Residue replacements in an antibody Fv directed at the molybdopterin synthase catalytic subunit

The antibody Fv covered a mostly helical surface of the bacterial molybdopterin synthase catalytic subunit. The site centred on a helix rich in charged and polar residues and on the loop following it, flanked by a second helix and a loop near the N terminus. All structures and binding outcomes described here were computer predictions, not measurements.

Target sequence: MAALVEKVKKHPDYRKAGMILCHNGVVRETSSDGKTPVAGLVVTVDHEKLRQVIEKHRQMPGIIEVLAEIAENRRLAVGDDIMFLVVAGDVRANVFNAMRSLLDEVKATVTAKKEEPA

Starting Fv: VH: QVQLQQSGPRLVRPSQTLSLTCAISGDSVTNTWASWSWIRQSPSRGLEWLGRTMYFSQWMNEYAVSVKSRITVNPDTSRNQFTLQLNSVTPEDTALYYCARFNLAGDKLGFDYWGQGTLVTVSS VL: QSALTQPASVSGSPGQSITISCTGTSSDVRYLRYVTWYQQHPDKAPKVLLYYESGRASGVSSRFSGSKSGNTASLTISGLQAEDQADYHCSSSSGRHFGVFGGGTKLTVL

The predicted pose of the binder on its target:
């Protein structure tokens, strides 16, 4: 996470940023619906879709930078980091909208989870 | 094929509202891999982007600073079209108006489909 | 005022090569990340020639090529032909500065 925020701060247009918003997805002890215990998971990433989704969100109004880092193709235990998403933009309304859209689309089209039941 | 068909008046009086419509075929105004823009062209200013509408979890709009106090761009999902409203026009708003799709898919970011153009004259 | 500067006009004879520049200010390197070139014949809408400063759109002749160095993108037309006589526009877009166009360049084929 810190390395991604540092990349944003080195952006030529960083002086135009009014917000950096960071999302840190982590492994929960239960499935996303809360009903099944989880011991671990593996995440796979469609890198072509990730690249396209990132570029698309960089085109949203007021957005300066979009960065992502996803832990892929290894077993993650409960409490481990799954992904870091960073959005920087001019005002909070634009940044919130971009992060919500980015999260929804990354989860729906870019990543796939394989959960290990407890 | 994507096609953009423009309609609207060609003569508008000063202080009135310029209204244009862009009908879309071969694509959807709700396509999340596109945004929908109005662009005008005049000899003195060249190509000038005015504003856009797009759907990213919700409808969003963005307008050029030069017109943002006077402009609205609205999607119409039921008719698969989007409109331009430019209020309080002056003779300086006389231009050839285009609607255009901005492609967000693949490696080809750009205005890839354009309407036929509407020459709008603002005069008494 | 414009973030992208183009020459107002360029001319060349059939068979020659010509180059049209599109220059950002020193702070505009980011603007040139996604430079797109458009060709516009009289009474026609613009059409895309090149994406990302150098990638030809479908059906565009290999006589059209592009490059970028620093904050300047360049469109080169080799083997100039009469039908190349048109206006040429560069554009750069990002979420911060969407829909920025150069002033346009009129190409005359002599």
């Amino acid at each position: 996470m810190a390395a991604l925020v540092e990349k944003v701060k080195k952006h030529p247009d960083y002086r135009k940023a009014g917000m950096i918003l960071c999302h840190n997805g982590v492994v929960r002890e239960t499935s996303s619906d809360g009903k099944t215990p989880v011991a671990g998971l593996v995440v796979t990433v469609d890198h072509e879709k990730l690249r396209q989704v990132i570029e698309k969100h960089r085109q949203m109004p007021g957005i300066i930078e979009v960065l992502a880092e996803i832990a892929e193709n290894r077993r993650l235990a409960v409490g481990d980091d799954i992904m870091f998403l960073v959005v920087a933009g001019d005002v909070r309304a634009n940044v919130f909208n971009a992060m919500r859209s980015l999260l929804d689309e990354v989860k729906a089209t870019v990543t796939a989870k394989k959960e290990e039941p407890a | 094929q994507v096609q953009l068909q423009q309609s609207g008046p060609r003569l508008v009086r000063p202080s009135q509202t310029l209204s244009l419509t862009c009908a879309i075929s071969g694509d959807s105004v709700t396509n999340t891999w596109a945004s929908w823009s109005w662009i005008r062209q005049s000899p003195s200013r060249g190509l000038e982007w005015l504003g856009r509408t797009m759907y990213f979890s919700q409808w969003m709009n963005e307008y050029a600073v030069s017109v943002k106090s006077r402009i609205t761009v609205n999607p119409d999902t039921s008719r698969n079209q989007f409109t331009l409203q430019l209020n309080s026009v002056t003779p300086e708003d006389t231009a050839l108006y285009y609607c255009a799709r901005f492609n967000l898919a693949g490696d080809k970011l750009g205005f890839d489909y354009w309407g036929q153009g509407t020459l709008v004259t603002v005069s008494s | 005022q414009s973030a992208l500067t183009q020459p107002a006009s360029v001319s060349g004879s059939p068979g020659q090569s010509i180059t049209i520049s599109c220059t950002g200010t020193s702070s505009d390197v980011r603007y040139l990340r996604y430079v797109t070139w458009y060709q516009q014949h009289p009474d026609k809408a613009p059409k895309v020639l090149l994406y990302y400063e150098s990638g030809r759109a479908s059906g565009v002749s290999s006589r059209f090529s592009g490059s970028k160095s620093g904050n300047t993108a360049s469109l080169t037309i080799s083997g100039l032909q009469a039908e190349d006589q048109a206006d040429y526009h560069c554009s750069s877009s990002s979420g911060r500065h969407f829909g920025v166009f150069g002033g346009g360049t009129k190409l005359t084929v002599l």

Residues were numbered sequentially along each chain, not by an antibody scheme. At the start, VH Trp33, Phe56 and Leu104 lay against the central helix around target Lys56, while VH Arg52 and Met54 met target Pro61. Each variant was compared with its parent, the best design at that point.

Following VL Arg30Gly in CDR-L1, the complex showed essentially unchanged predicted binding. The arginine had formed a hydrogen bond to target His11 and a salt bridge to target Glu65, but also sat near the positive charge of target Arg58. Glycine only grazed target Asp13, so lost attraction and relieved repulsion may have cancelled. The parent was retained.

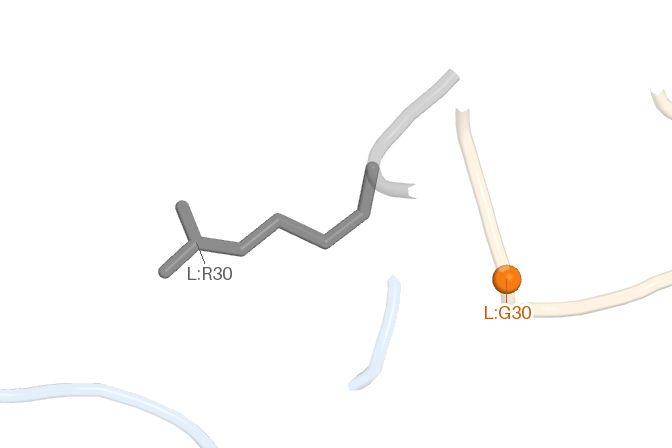
VL Arg30Gly, with the old binder overlaid on the new pose, the old side chain gray and the new one orange; target residues, blue in other close-ups, are too distant to be drawn. Each close-up shows one of several predicted models, with close polar atoms joined by dashes; the description keeps to bonds found in a majority of the models.

The variant combining VL Arg30Gly and Tyr34Asn in CDR-L1 with VL Ser94Thr in CDR-L3 was predicted to bind the target better. It gave up the arginine's contacts and the tyrosine's hydrogen bond and packing with target Glu55, while VL Asn34 and Thr94 only brushed target Gln59. Elsewhere, VH Thr32 gained a hydrogen bond to target Lys56, and VH Ser57 engaged target Ser101 and Asp104. The Fv may have settled differently, but this comparison credited no single replacement. All three were carried forward.

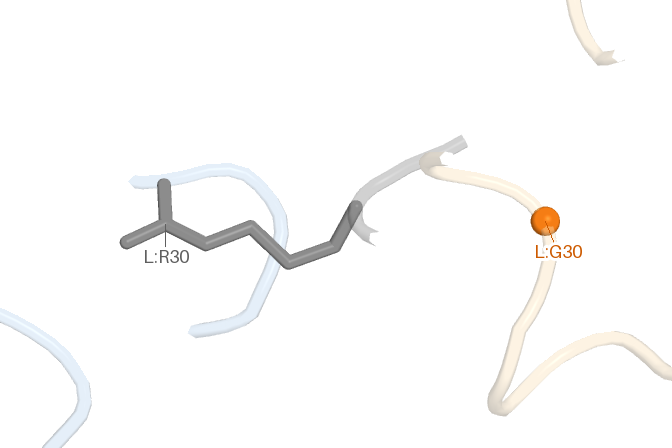
VL Arg30Gly in the triple variant, with the old binder overlaid on the new pose and no target residue near enough to draw.

In models of the complex, the VH Ser57Met variant bound far less favorably than the parent. This CDR-H2 serine had rested against target Ser101 and hydrogen-bonded to target Asp104. Methionine touched target Arg100 and Ser101 but had no hydroxyl for the carboxylate. The hydrogen bond from VH Gln58 to target Asn97 and the salt bridge from VH Asp107 to target Arg51 also disappeared, suggesting that the longer side chain disturbed the wider fit. It was discarded.

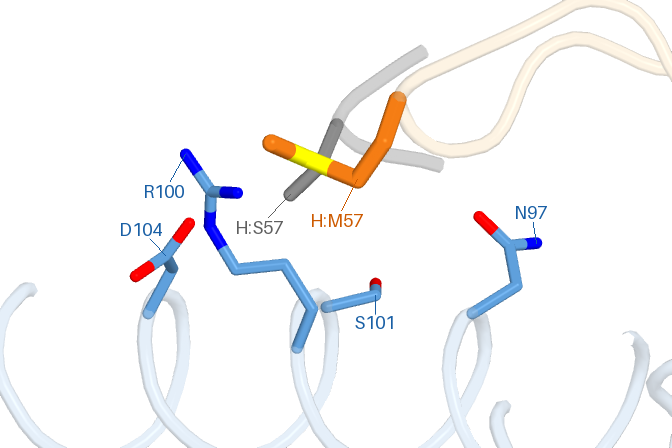
VH Ser57Met with target Asn97, Arg100, Ser101 and Asp104.

Following the reversion VL Asn34Tyr, computed binding stayed about the same. Asparagine had scarcely reached target Gln59, whereas tyrosine recovered its hydrogen bond and packing with target Glu55. Possibly offsetting this, VH Thr32 lost a hydrogen bond to target Lys56, and VL Asp28 a salt bridge to target Lys16. VL Asn34 was kept, although it appeared unnecessary for the earlier gain.

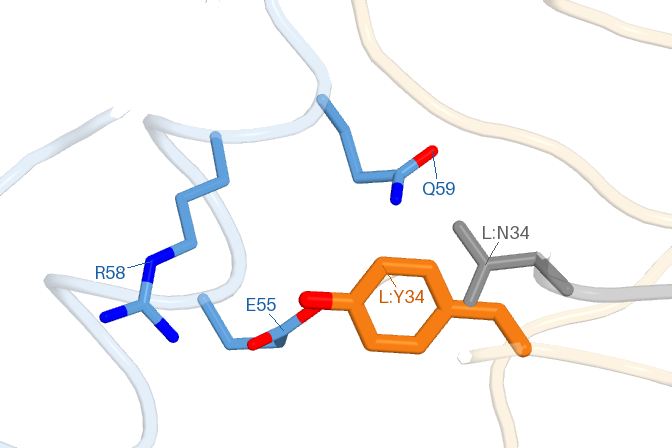
VL Asn34Tyr with target Glu55, Arg58 and Gln59.

For the VH Phe102Tyr variant, in CDR-H3, the prediction was weaker binding. Both rings made only marginal contact with target Gln59, but with tyrosine that glutamine lost its packing against VH Leu109 and its hydrogen bond to the VL Ser93 backbone. A hydrogen bond from VH Thr32 to target Lys56 was also lost. The added hydroxyl may have unsettled neighbouring loops, and phenylalanine was retained.

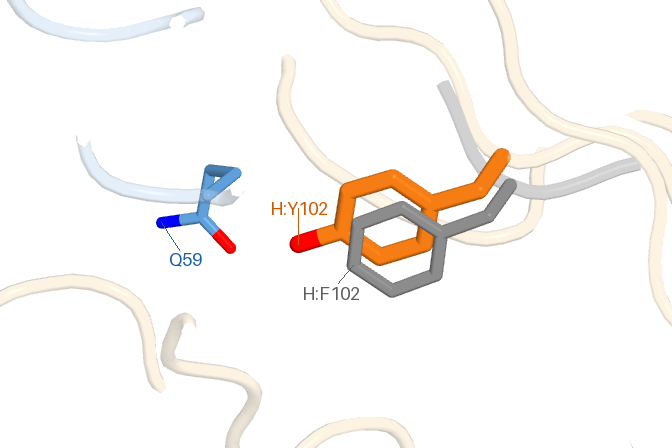
VH Phe102Tyr with target Gln59.

When modelled with the target, the VL Tyr31Val variant bound about as favorably as the parent. The CDR-L1 tyrosine had only skimmed target Pro12, and valine made no lasting contact, consistent with a peripheral position. VH Thr32 again lost a hydrogen bond to target Lys56, apparently at little cost. The parent stood.

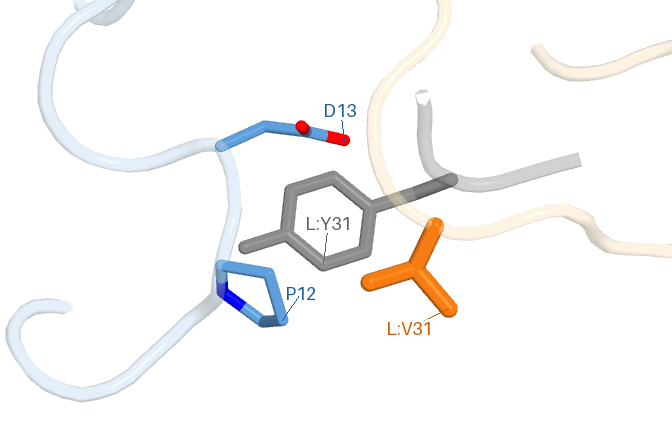
VL Tyr31Val with target Pro12 and Asp13.

Following VH Phe102Thr, the complex showed severely impaired predicted binding. The slight contact with target Gln59 vanished, and CDR-H2 lost the packing of VH Arg52 on target Pro61, that of VH Phe56 on target Ser101, and the bond from VH Ser57 to target Asp104. Together with the tyrosine result, this suggested that VH Phe102 supported the binding loops in a way that depended on both its size and its nonpolar character. Threonine was not adopted.

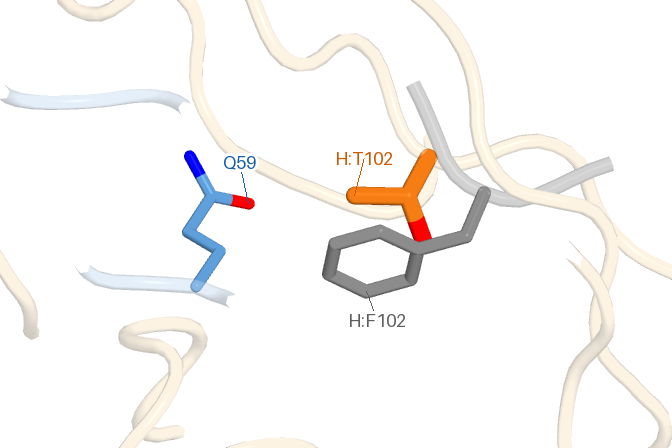
VH Phe102Thr with target Gln59.

The VH Met60Leu variant, in CDR-H2, was expected to bind the target better. The binder's methionine had lain against target Met60, Pro61 and Asn97, and leucine kept only the packing with Asn97. The contacts therefore did not explain the gain, although a shorter, less flexible side chain may have been easier to accommodate. This variant became the parent.

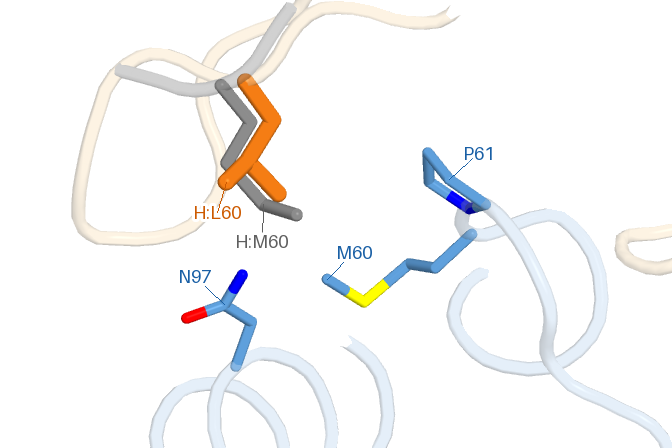
VH Met60Leu with target Met60, Pro61 and Asn97.

In models built on this background, the VL Asn34Tyr variant bound about as favorably as the parent. Tyrosine again exchanged a glancing contact with target Gln59 for a hydrogen bond and packing with target Glu55, this time without losses elsewhere. A bond to a surface glutamate may have added little because water competes for it. Asparagine remained.

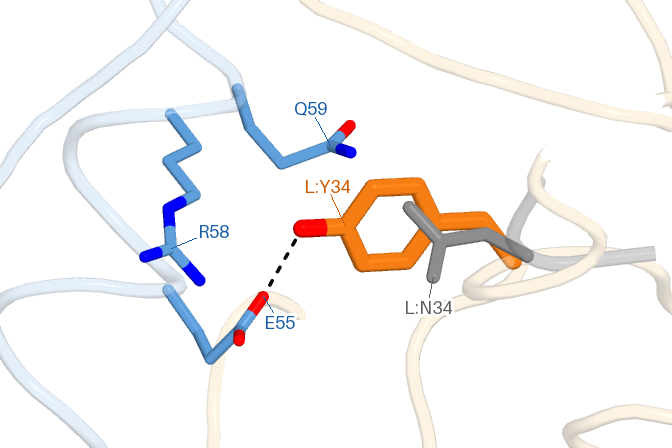
VL Asn34Tyr on the VH Leu60 background, with target Glu55, Arg58 and Gln59.

Following VL Thr94Met, predicted binding was essentially unchanged. Threonine had lightly touched target Gln59, and methionine added only a faint contact with target Glu55. VH Arg52 lost its packing with target Pro61, and VL Gly95 its backbone hydrogen bond to target Gly62. The longer side chain seemed to find no useful hydrophobic partner and was not kept.

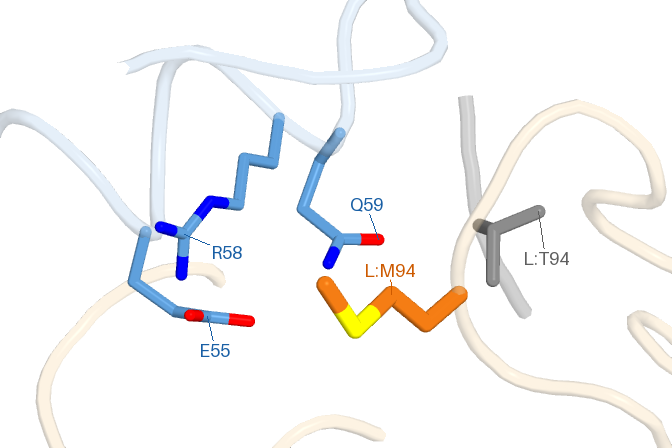
VL Thr94Met with target Glu55, Arg58 and Gln59.

For the VH Gly106Ala variant, in CDR-H3, the prediction was stronger binding. Glycine had hardly reached target Gln52, whereas alanine hydrogen-bonded to it through the backbone and packed against target Gln52 and Glu55. The methyl group probably filled a small space along the helix and may have stiffened the loop. VH Asp107 came near the like charge of target Glu48, but the variant still became the parent.

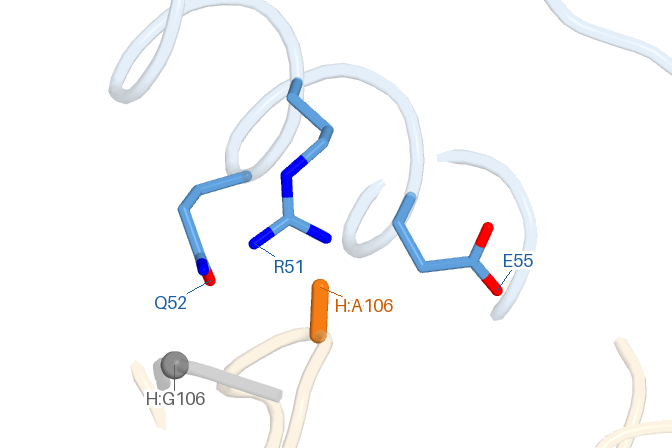
VH Gly106Ala with target Arg51, Gln52 and Glu55, the old binder overlaid on the new pose.

In the modelled complex, the VL Tyr31Met variant bound about as favorably as the parent. Tyrosine had by now packed against target Pro12, while methionine found no stable contact, and VH Ala106 lost its packing with target Gln52. As with valine, removing the ring seemed to matter little. Tyrosine was retained.

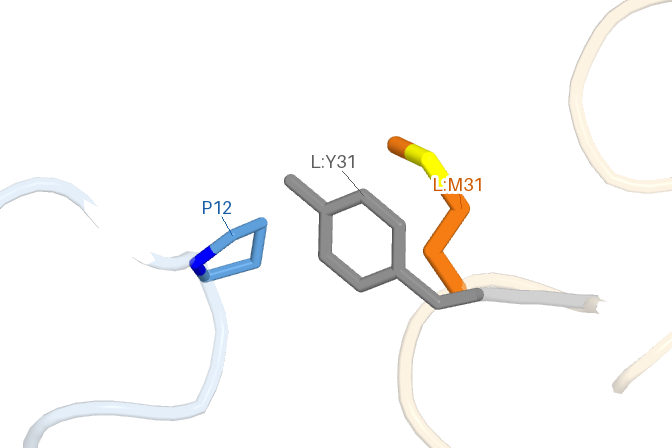
VL Tyr31Met with target Pro12.

Following VH Leu60Met, VH Ala106Leu and VL Gly95Ser together, the complex showed greatly impaired computed binding. VH Met60 packed against target Met60, Pro61 and Asn97, where leucine had made only faint contact. VH Leu106 kept the backbone bond to target Gln52 but packed only against target Glu55. In CDR-L3, VL Ser95 kept glycine's backbone bond to target Gly62, lost the one to target Arg58, and added packing with target Gln59 and Ile63 and a hydrogen bond to the latter's backbone. Meanwhile, VH Arg52 lost its hold on target Gln59 and Pro61, and VH Leu104 its packing with target Gln59. Added bulk may have displaced the loops, although no single replacement could be blamed. None was kept.

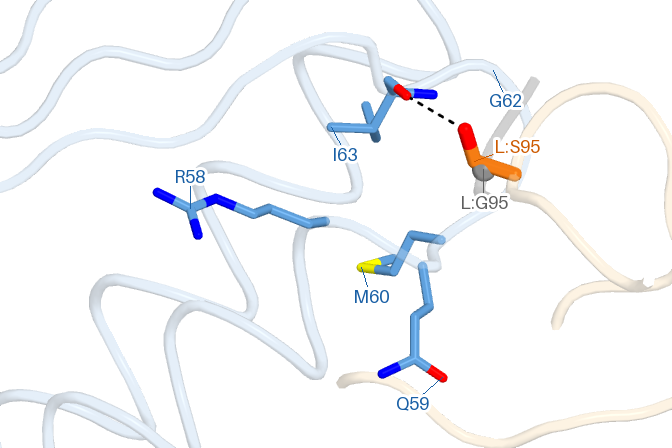
VL Gly95Ser with target Arg58, Gln59, Met60, Gly62 and Ile63.

The variant carrying VH Thr30Ser, VH Ala105Thr and VL Asn34Tyr was predicted to bind about the same as the parent. Neither residue at VH position 30, in CDR-H1, made steady contact, and both at VH position 105, in CDR-H3, merely grazed target Gln52. VL Tyr34 again engaged target Glu55, while packing was lost between VL Tyr31 and target Pro12 and between VL Arg96 and target Ile64. The parent was retained.

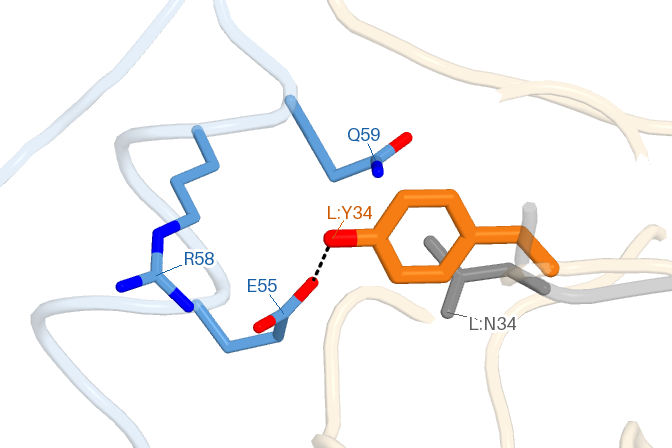
VL Asn34Tyr in the triple variant, with target Glu55, Arg58 and Gln59.

The best design overall carried VH Met60Leu and Gly106Ala with VL Arg30Gly, Tyr34Asn and Ser94Thr. It was predicted to bind far better than the starting Fv, and its interface was modelled with confidence.

Final Fv: VH: QVQLQQSGPRLVRPSQTLSLTCAISGDSVTNTWASWSWIRQSPSRGLEWLGRTMYFSQWLNEYAVSVKSRITVNPDTSRNQFTLQLNSVTPEDTALYYCARFNLAADKLGFDYWGQGTLVTVSS VL: QSALTQPASVSGSPGQSITISCTGTSSDVGYLRNVTWYQQHPDKAPKVLLYYESGRASGVSSRFSGSKSGNTASLTISGLQAEDQADYHCSSSTGRHFGVFGGGTKLTVL

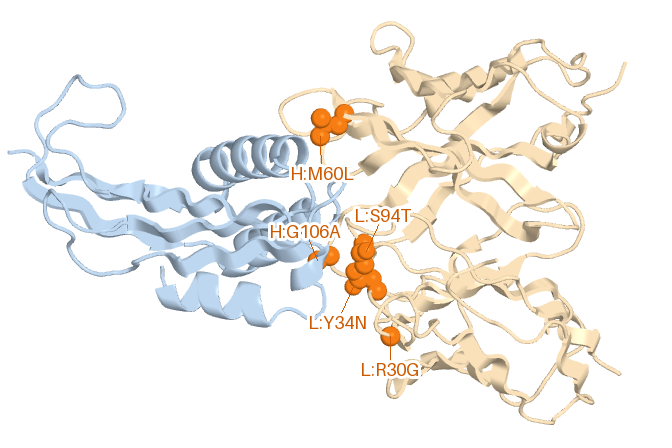
The whole final complex, with the target pale blue, the binder pale orange and side chains that differ from the start shown as orange spheres.

Overall, the predictions favored an interface carried mainly by VH. Aromatic and aliphatic side chains at VH Trp33, Phe56, Leu104 and Leu109 covered the central helix, VH Arg52 and Met54 met target Pro61, and the backbone of VL Ser93 and Gly95 bonded to the helix end and adjoining loop. Salt bridges joined VH Asp107 to target Arg51 and VL Arg96 to target Asp13. These roles rested on the modelled contacts, since none of these residues was replaced alone.

Among the positions varied singly, the predictions favored a small hydrogen-bonding serine at VH 57, leucine over methionine at VH 60, phenylalanine at VH 102 and alanine over glycine at VH 106. They were largely indifferent to single replacements at VL 30, 31, 34 and 94, even those that added contacts. They disfavored a long nonpolar side chain at VH 57, a hydroxyl-bearing one at VH 102, and the combination of methionine at VH 60 with larger residues at VH 106 and VL 95.